The starting design was a helical minibinder of 69 residues, modelled against bacterial uL18, a protein of the large ribosomal subunit.

Target sequence: MKTTRRDATRSRHQRVRRKVVGTAERPRLAVFRSNQHIYAQVIDDAQQHTLAAASTVESDLKSSSGATCDASTAVGKLVAERAIEKGIKAVVFDRGGNLYHGRVKALADAAREAGLEF

Starting binder sequence: QSEALRYRELWTENGESAFRYMTYRQLRRAYRRLRRLYARSTDAVHRLFYKFMIAMARDEIRRRERAAQ

The two are predicted to dock like this:
Amino acid sequence: MKTTRRDATRSRHQRVRRKVVGTAERPRLAVFRSNQHIYAQVIDDAQQHTLAAASTVESDLKSSSGATCDASTAVGKLVAERAIEKGIKAVVFDRGGNLYHGRVKALADAAREAGLEF
Amino acid sequence: QSEALRYRELWTENGESAFRYMTYRQLRRAYRRLRRLYARSTDAVHRLFYKFMIAMARDEIRRRERAAQ
């Protein structure tokens, strides 16, 4: 551990950007949310290929509102199920610039409950 | 390279789509091109991805058209 406790407090004021990279064995679960919808992809960054995806815009979710945590839970469950069907067990979670809260947290929790490890 | 690679990096941090940084003309062109890619694609995952990108582009087009009222 290189950081002092005082430096950790200061770091909370800066937005930390990290480039999260997925592989074929541990793909990237990436989340994008808009005012009306939430989208998730499971990506092999080495091949730049999407292995599974889910969103509130697709008919399979039959949601009248894509802006809720319940809708995000449904997306998280569905993307995880689709990834597991393709033999994916573990992912690296990429919240992007989103805080791990609200709709993003609901999606991630549902994906874990459906069986993805991260 | 697949056209899907061109559009995959349109995800932005903070929940904004990269479509917000296009001119209106670029955005309309991207929307039409994504629809063509969707129509031509036979890969189920690529088709779903294009459907998502079409929805994001359409939402941004509608947002700008309302703002112009």
């Amino acid at each position: 551990m290189k950081t002092t406790r005082r430096d950790a407090t200061r770091s909370r004021h800066q937005r930390v950007r990290r480039k999260v990279v997925g592989t074929a064995e541990r793909p990237r679960l990436a989340v994008f949310r808009s005012n009306q919808h939430i989208y998730a992809q499971v990506i092999d960054d080495a091949q730049q290929h999407t292995l599974a995806a889910a969103s509130t815009v697709e008919s399979d979710l039959k949601s009248s509102s894509g802006a809720t945590c319940d809708a995000s839970t449904a997306v998280g469950k569905l993307v995880a199920e689709r990834a597991i069907e393709k033999g994916i067990k573990a992912v690296v979670f990429d919240r992007g610039g989103n805080l791990y809260h609200g709709r993003v947290k609901a999606l991630a929790d549902a994906a874990r409950e459906a069986g993805l490890e991260f | 390279q697949s056209e899907a690679l061109r559009y995959r990096e349109l995800w932005t941090e903070n929940g904004e789509s990269a479509f917000r940084y296009m001119t209106y003309r670029q955005l309309r062109r991207a929307y039409r091109r994504l629809r063509r890619l969707y129509a031509r694609s036979t890969d189920a995952v690529h088709r779903l991805f294009y459907k998502f990108m079409i929805a994001m582009a359409r939402d941004e087009i509608r947002r700008r058209e309302r703002a112009a009222q």

The binder lay mainly across the target's strands, using its first and third helices. From the first, Leu5 rested on the target's Gln48, Arg8 hydrogen-bonded to Thr50 and the Gln48 backbone, and Trp11 met Phe32, Tyr39 and Gln41. From the third, Val45, Leu48, Phe49, Phe52 and Met56 formed a nonpolar face over target residues including Tyr39, Thr50, Val57 and Glu58.

All structures and binding outcomes described here were computed, and none came from a laboratory measurement. Each step made one replacement in the template, meaning the best design up to that point.

## Step 1: A55S

Ala55, in the binder's third helix, only grazed the target's Tyr39 and Val57. Replacing it with serine was predicted to strengthen binding, and this design became the template.

Ser55 made just light contact with the target's Ser34, His37 and Val57, but the binder shifted. Its Leu48 settled on the target's Ala54 and Ser55, and its Lys51 hydrogen-bonded to the Val57 backbone, while some contacts elsewhere lapsed. The benefit probably came from this reseating more than from the serine's own contacts.

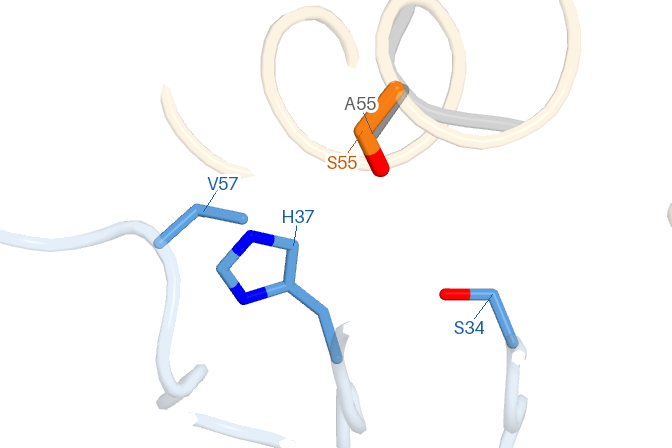
A55S near the target's Ser34, His37 and Val57, with the old binder laid onto the new pose, the old side chain gray, the new one orange and target residues blue. In every panel, a dashed line is a polar contact in that particular model; some don't hold up in repeat predictions, and the text doesn't count them.

## Step 2: E9T

The binder's Glu9, in the first helix, lay against the target's Gln48. Threonine here was predicted to weaken binding, so the template stayed.

Thr9 merely brushed the target's Arg28, Gln41 and Ile43. The binder moved, gaining some packing through Phe49 and Phe52 but losing Arg8's hydrogen bond and Leu48's contacts with the target's Ala54 and Ser55. A short, branched side chain may have suited this helical position less well.

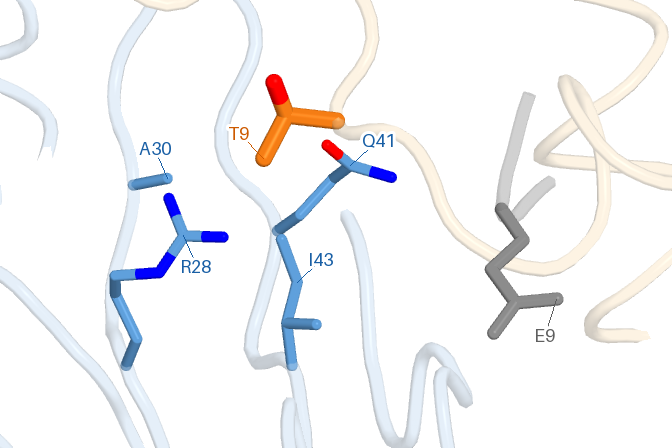
E9T with the target's Arg28, Ala30, Gln41 and Ile43.

## Step 3: Q1M

Gln1, at the binder's amino terminus, had no lasting contact with the target. Methionine left predicted binding essentially unchanged and was not kept.

Met1 found no partner either. The pose shifted and the binder's Arg8 lost its hydrogen bond to the target's Thr50, at no evident cost.

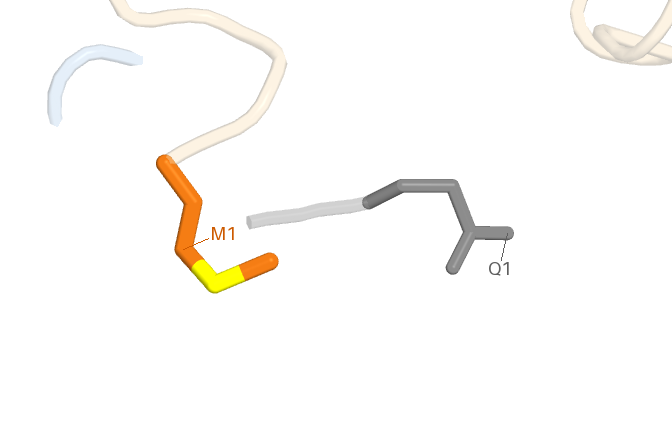
Q1M, with no target residue near enough to be drawn.

## Step 4: E16K

Glu16, in the loop after the binder's first helix, lightly touched the target's Arg33. The switch to lysine was predicted to diminish binding and was dropped.

Lys16 grazed the target's Phe32 instead. In the shifted pose the binder's Trp11 gained packing, but Leu48 left the target's Ala53 and Ala54, and Arg8 left Thr50. Putting a positive charge where a negative one had faced an arginine was plausibly unfavorable.

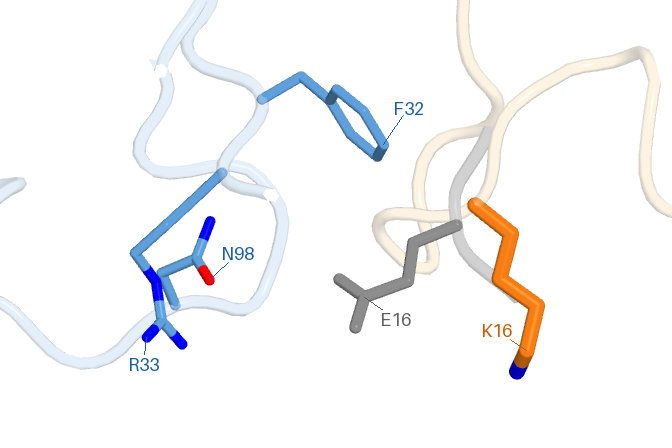
E16K with the target's Phe32, Arg33 and Asn98.

## Step 5: M56Q

In the template, Met56 of the binder's third helix only skimmed the target's Ser34. Glutamine made no appreciable difference to predicted binding, and methionine stayed.

Gln56 hydrogen-bonded to that serine as the pose shifted. Such a bond may bring little net gain, because both partners must give up bonds to water to form it.

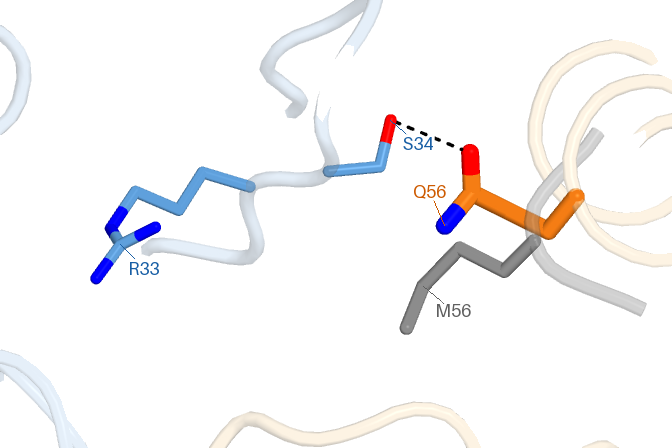
M56Q beside the target's Arg33 and Ser34.

## Step 6: N14H

Asn14, in the binder's first helix, had no steady partner on the target in the template. With histidine, predicted binding held level, and the replacement was set aside.

His14 also stayed clear of the target, which likely explains the indifference. A salt bridge appeared between the binder's Glu16 and the target's Arg33 without improving the result.

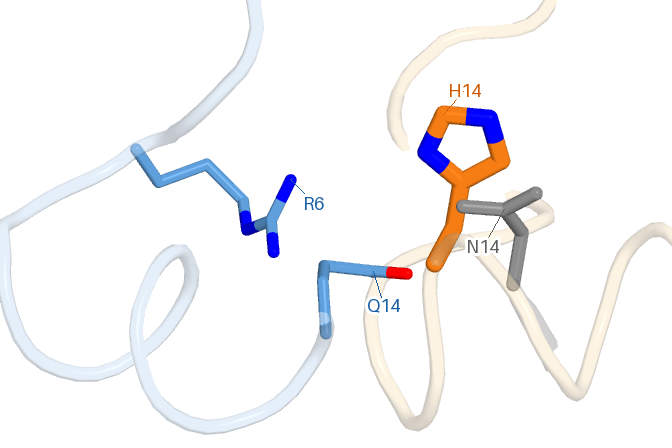
N14H with the target's Arg6 and Gln14.

## Step 7: F52L

The binder's Phe52, in the third helix, nestled among the target's Phe32, Arg33, Ser34, His37, Ile38, Tyr39 and Val57. Leucine was predicted to weaken binding, so phenylalanine remained.

Leu52 reached only Tyr39 and Val57 of that group. The binder also shifted, bringing its Arg8 away from the target's Thr50 and near the like-charged Arg28. Leucine kept the nonpolar character but apparently could not fill the site as the flat ring had.

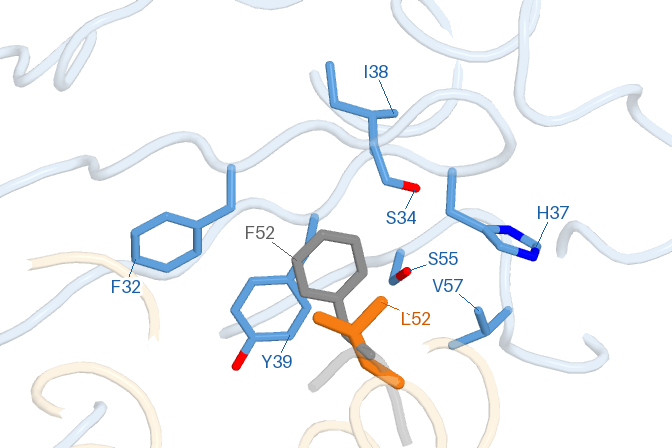
F52L among the target's Phe32, Ser34, His37, Ile38, Tyr39 and Val57.

## Step 8: F52V

Valine was next tried in place of the same ring, which spanned the target's surface from Phe32 to Val57. This replacement was predicted to diminish binding and was discarded.

Val52 likewise retained only the target's Tyr39 and Val57. The binder's Phe49 and Met56 picked up contacts in a shifted pose, but Arg8 and Lys51 lost hydrogen bonds. Again, a smaller side chain seemed to leave the site underfilled.

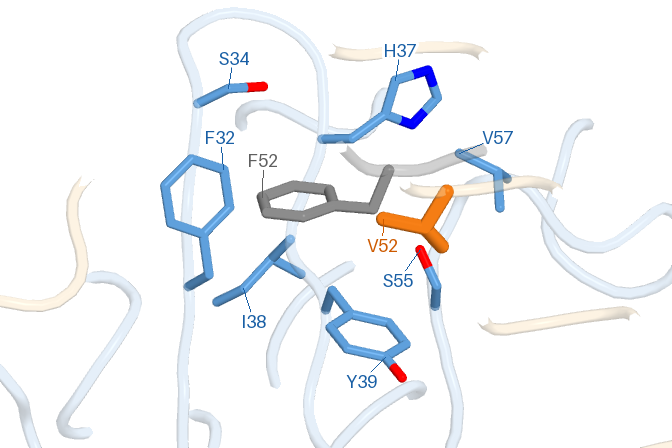
F52V among the target's Phe32, Ser34, His37, Ile38, Tyr39 and Val57.

## Step 9: R8S

Arg8 reached from the binder's first helix to hydrogen-bond with the target's Thr50. Shortening it to serine had little effect on predicted binding, and the template was retained.

Ser8 made only glancing contact with the target's Phe32 and Gln41 after the pose shifted. The arginine's bond therefore appeared dispensable in this template, and its loss alone was unlikely to explain the earlier setbacks.

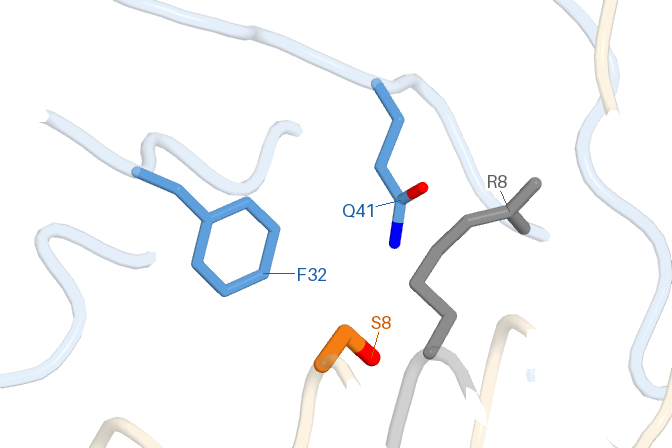
R8S near the target's Phe32 and Gln41.

## Step 10: F52Y

Tyrosine added a hydroxyl to the binder's Phe52, the ring lodged by the target's Phe32, His37, Ile38 and Tyr39. It was predicted to weaken binding and was not adopted.

The binder took up a different pose. Tyr52 lay along the target's Tyr39, Ala54, Ser55, Val57 and Glu58, hydrogen-bonding to Glu58 and the backbones of Ala54 and Ser55. The original site may have had no room or partner for the hydroxyl, and the new bonds evidently did not compensate for leaving it.

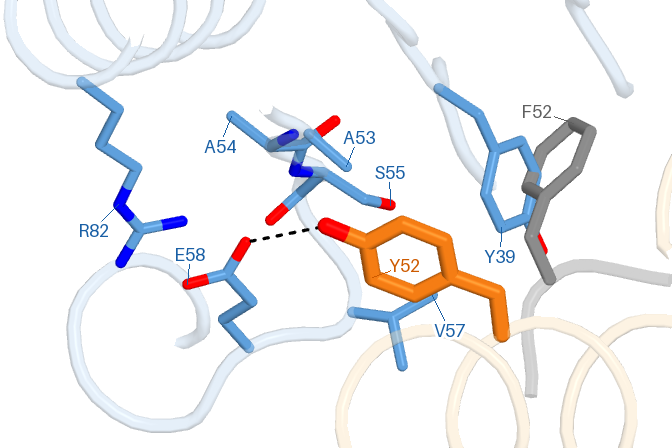
F52Y with the target's Tyr39, Ala54, Ser55, Val57 and Glu58.

## Step 11: W11L

Trp11, in the binder's first helix, had touched the target at the start but held no steady contact in the template. Leucine was predicted to boost binding greatly, and this design became the new template, with Ser55 retained.

Leu11 packed against the target's Phe32 and Tyr39 with no notable change in pose. A compact nonpolar side chain probably fitted against these rings where the bulky indole could not settle. Thus leucine, disfavored at binder position 52, suited another spot on the same aromatic patch.

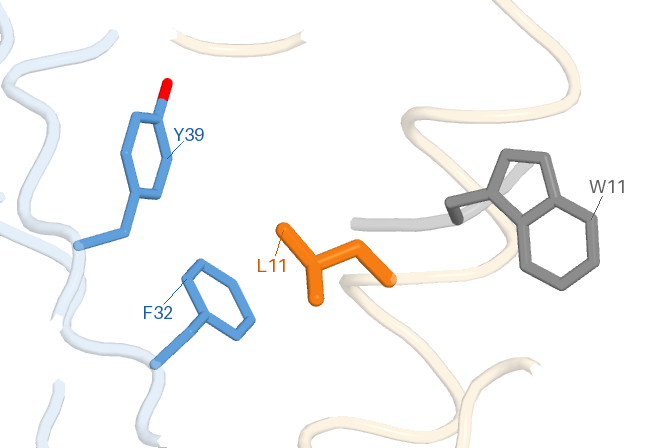
W11L against the target's Phe32 and Tyr39.

## Step 12: F49Y

Phe49, in the binder's third helix, rested on the target's Tyr39. Tyrosine in its place was predicted to weaken binding sharply and was rejected.

Tyr49 still met that residue, but the pose shifted and the binder's Leu11 lost touch with it. The added hydroxyl may have crowded this nonpolar cluster or been costly to bury.

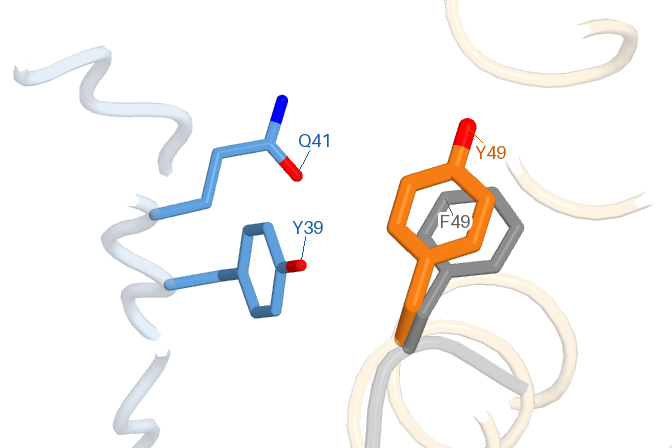
F49Y with the target's Tyr39 and Gln41.

## Step 13: Q1M

Methionine was tried again at the binder's Gln1, which still had no stable target contact. On this template it was predicted to diminish binding, so glutamine stayed.

Met1 remained unengaged, yet the binder's Leu11 lost its packing on the target's Tyr39. The contacts did not explain how the terminus could cause this. A replacement that was neutral in one background had fared differently in another.

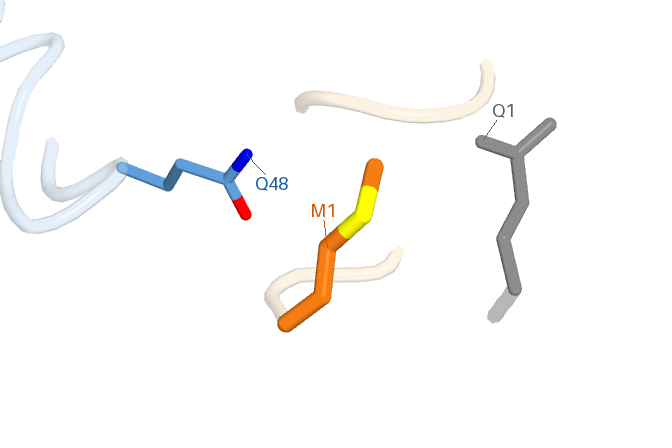
Q1M with the target's Gln48.

## Step 14: V45L

Val45, in the binder's third helix, sat on the target's Thr50. Predicted binding was about the same with leucine, which was not carried forward.

Leu45 extended over the target's Thr50, Leu51, Ala52 and Ala53. The site seemed to accept either nonpolar side chain without rewarding the extra reach.

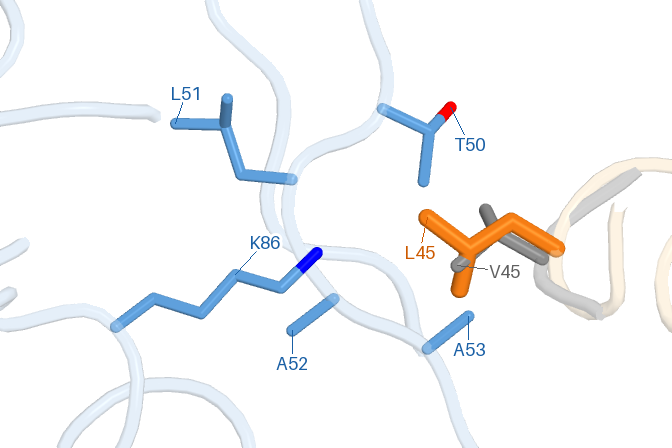
V45L along the target's Thr50, Leu51, Ala52 and Ala53.

## Step 15: N14R

The binder's Asn14, still without a firm target contact, was replaced with arginine. Predicted binding scarcely moved, and asparagine was kept.

Despite its length, Arg14 did not engage the target. As with histidine, the position appeared to lie outside the working interface.

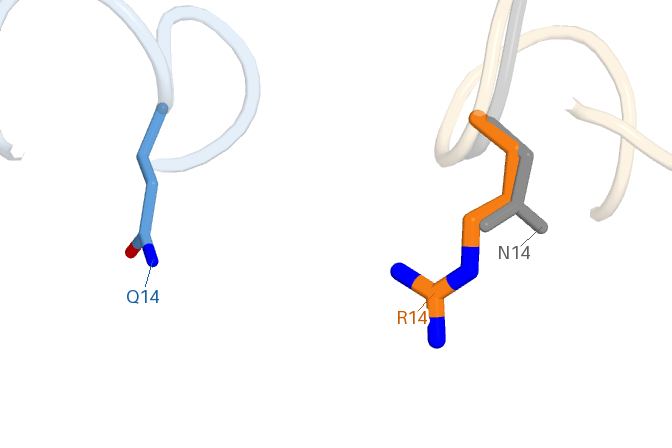
N14R with the target's Gln14.

## Step 16: E16P

Proline replaced the binder's loop residue Glu16, which just reached the target's Arg33. This was predicted to diminish binding severely, and the template stood.

Pro16 still brushed that arginine, while the binder shifted and its Arg8 gained contacts with the target's Ile43 and Gln48. Like lysine, proline removed a negative charge near Arg33. Its rigid backbone may also have distorted the loop, which could account for the larger penalty.

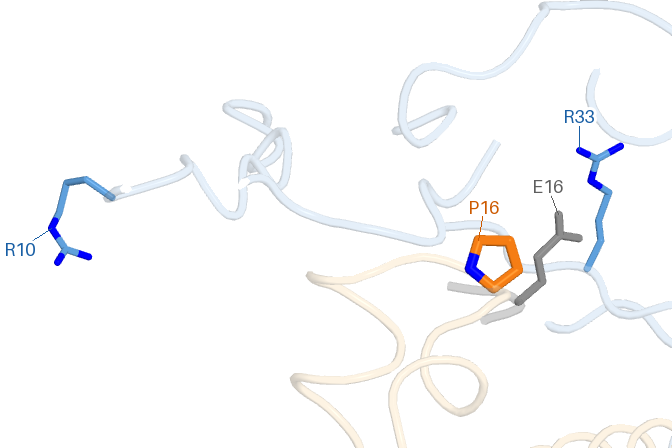
E16P with the target's Arg10 and Arg33.

## Step 17: R20I

Arg20, in a binder loop, made no persistent contact with the target. Isoleucine neither strengthened nor weakened predicted binding appreciably and was left out.

Ile20 had no steady contact either, but the pose shifted. The binder's Leu11 left the target's Phe32 and Tyr39, and Arg8 left Thr50. Meanwhile its Glu9 met Gln48, and its Glu16 met Phe32 and hydrogen-bonded to the Arg33 backbone. These gains may have offset the losses.

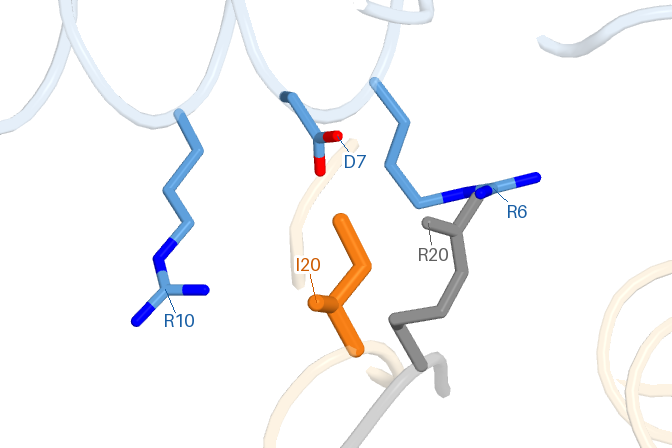
R20I with the target's Arg6, Asp7 and Arg10.

## The resulting design

The best design came from step 11 and carried A55S and W11L. It was predicted to bind far more strongly than the starting design, with a confidently modelled interface.

Final binder sequence: QSEALRYRELLTENGESAFRYMTYRQLRRAYRRLRRLYARSTDAVHRLFYKFMISMARDEIRRRERAAQ

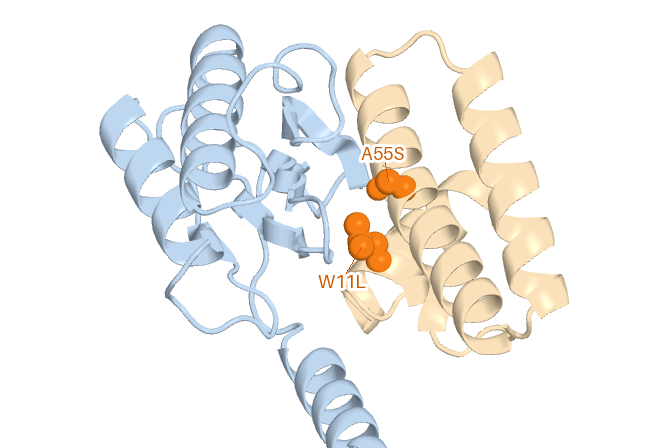
The whole final complex, with the target pale blue, the binder pale orange and the side chains that differ from the start as orange spheres.

## What this target wants

The predictions favored nonpolar packing around the target's Phe32 and Tyr39. On the binder, that meant leucine rather than tryptophan at position 11, phenylalanine at 49 against Tyr39, and phenylalanine at 52, reaching on to Ser34, His37, Ile38 and Val57. Serine was preferred to alanine at binder position 55. The binder's Leu48, over the target's Ala53 to Ser55 and Glu58, and Lys51, bonded to the Val57 backbone, supported the modelled interface, though neither was varied.

The models disfavored tyrosine at binder positions 49 and 52, smaller aliphatic residues at 52, lysine or proline in place of Glu16, threonine at 9 and, once Leu11 was present, methionine at 1. Positions 8, 14, 20, 45 and 56 tolerated the replacements tried. Overall, the predictions favored a close fit to the aromatic patch, while extra hydrogen bonds or wider contact did not by themselves bring a gain.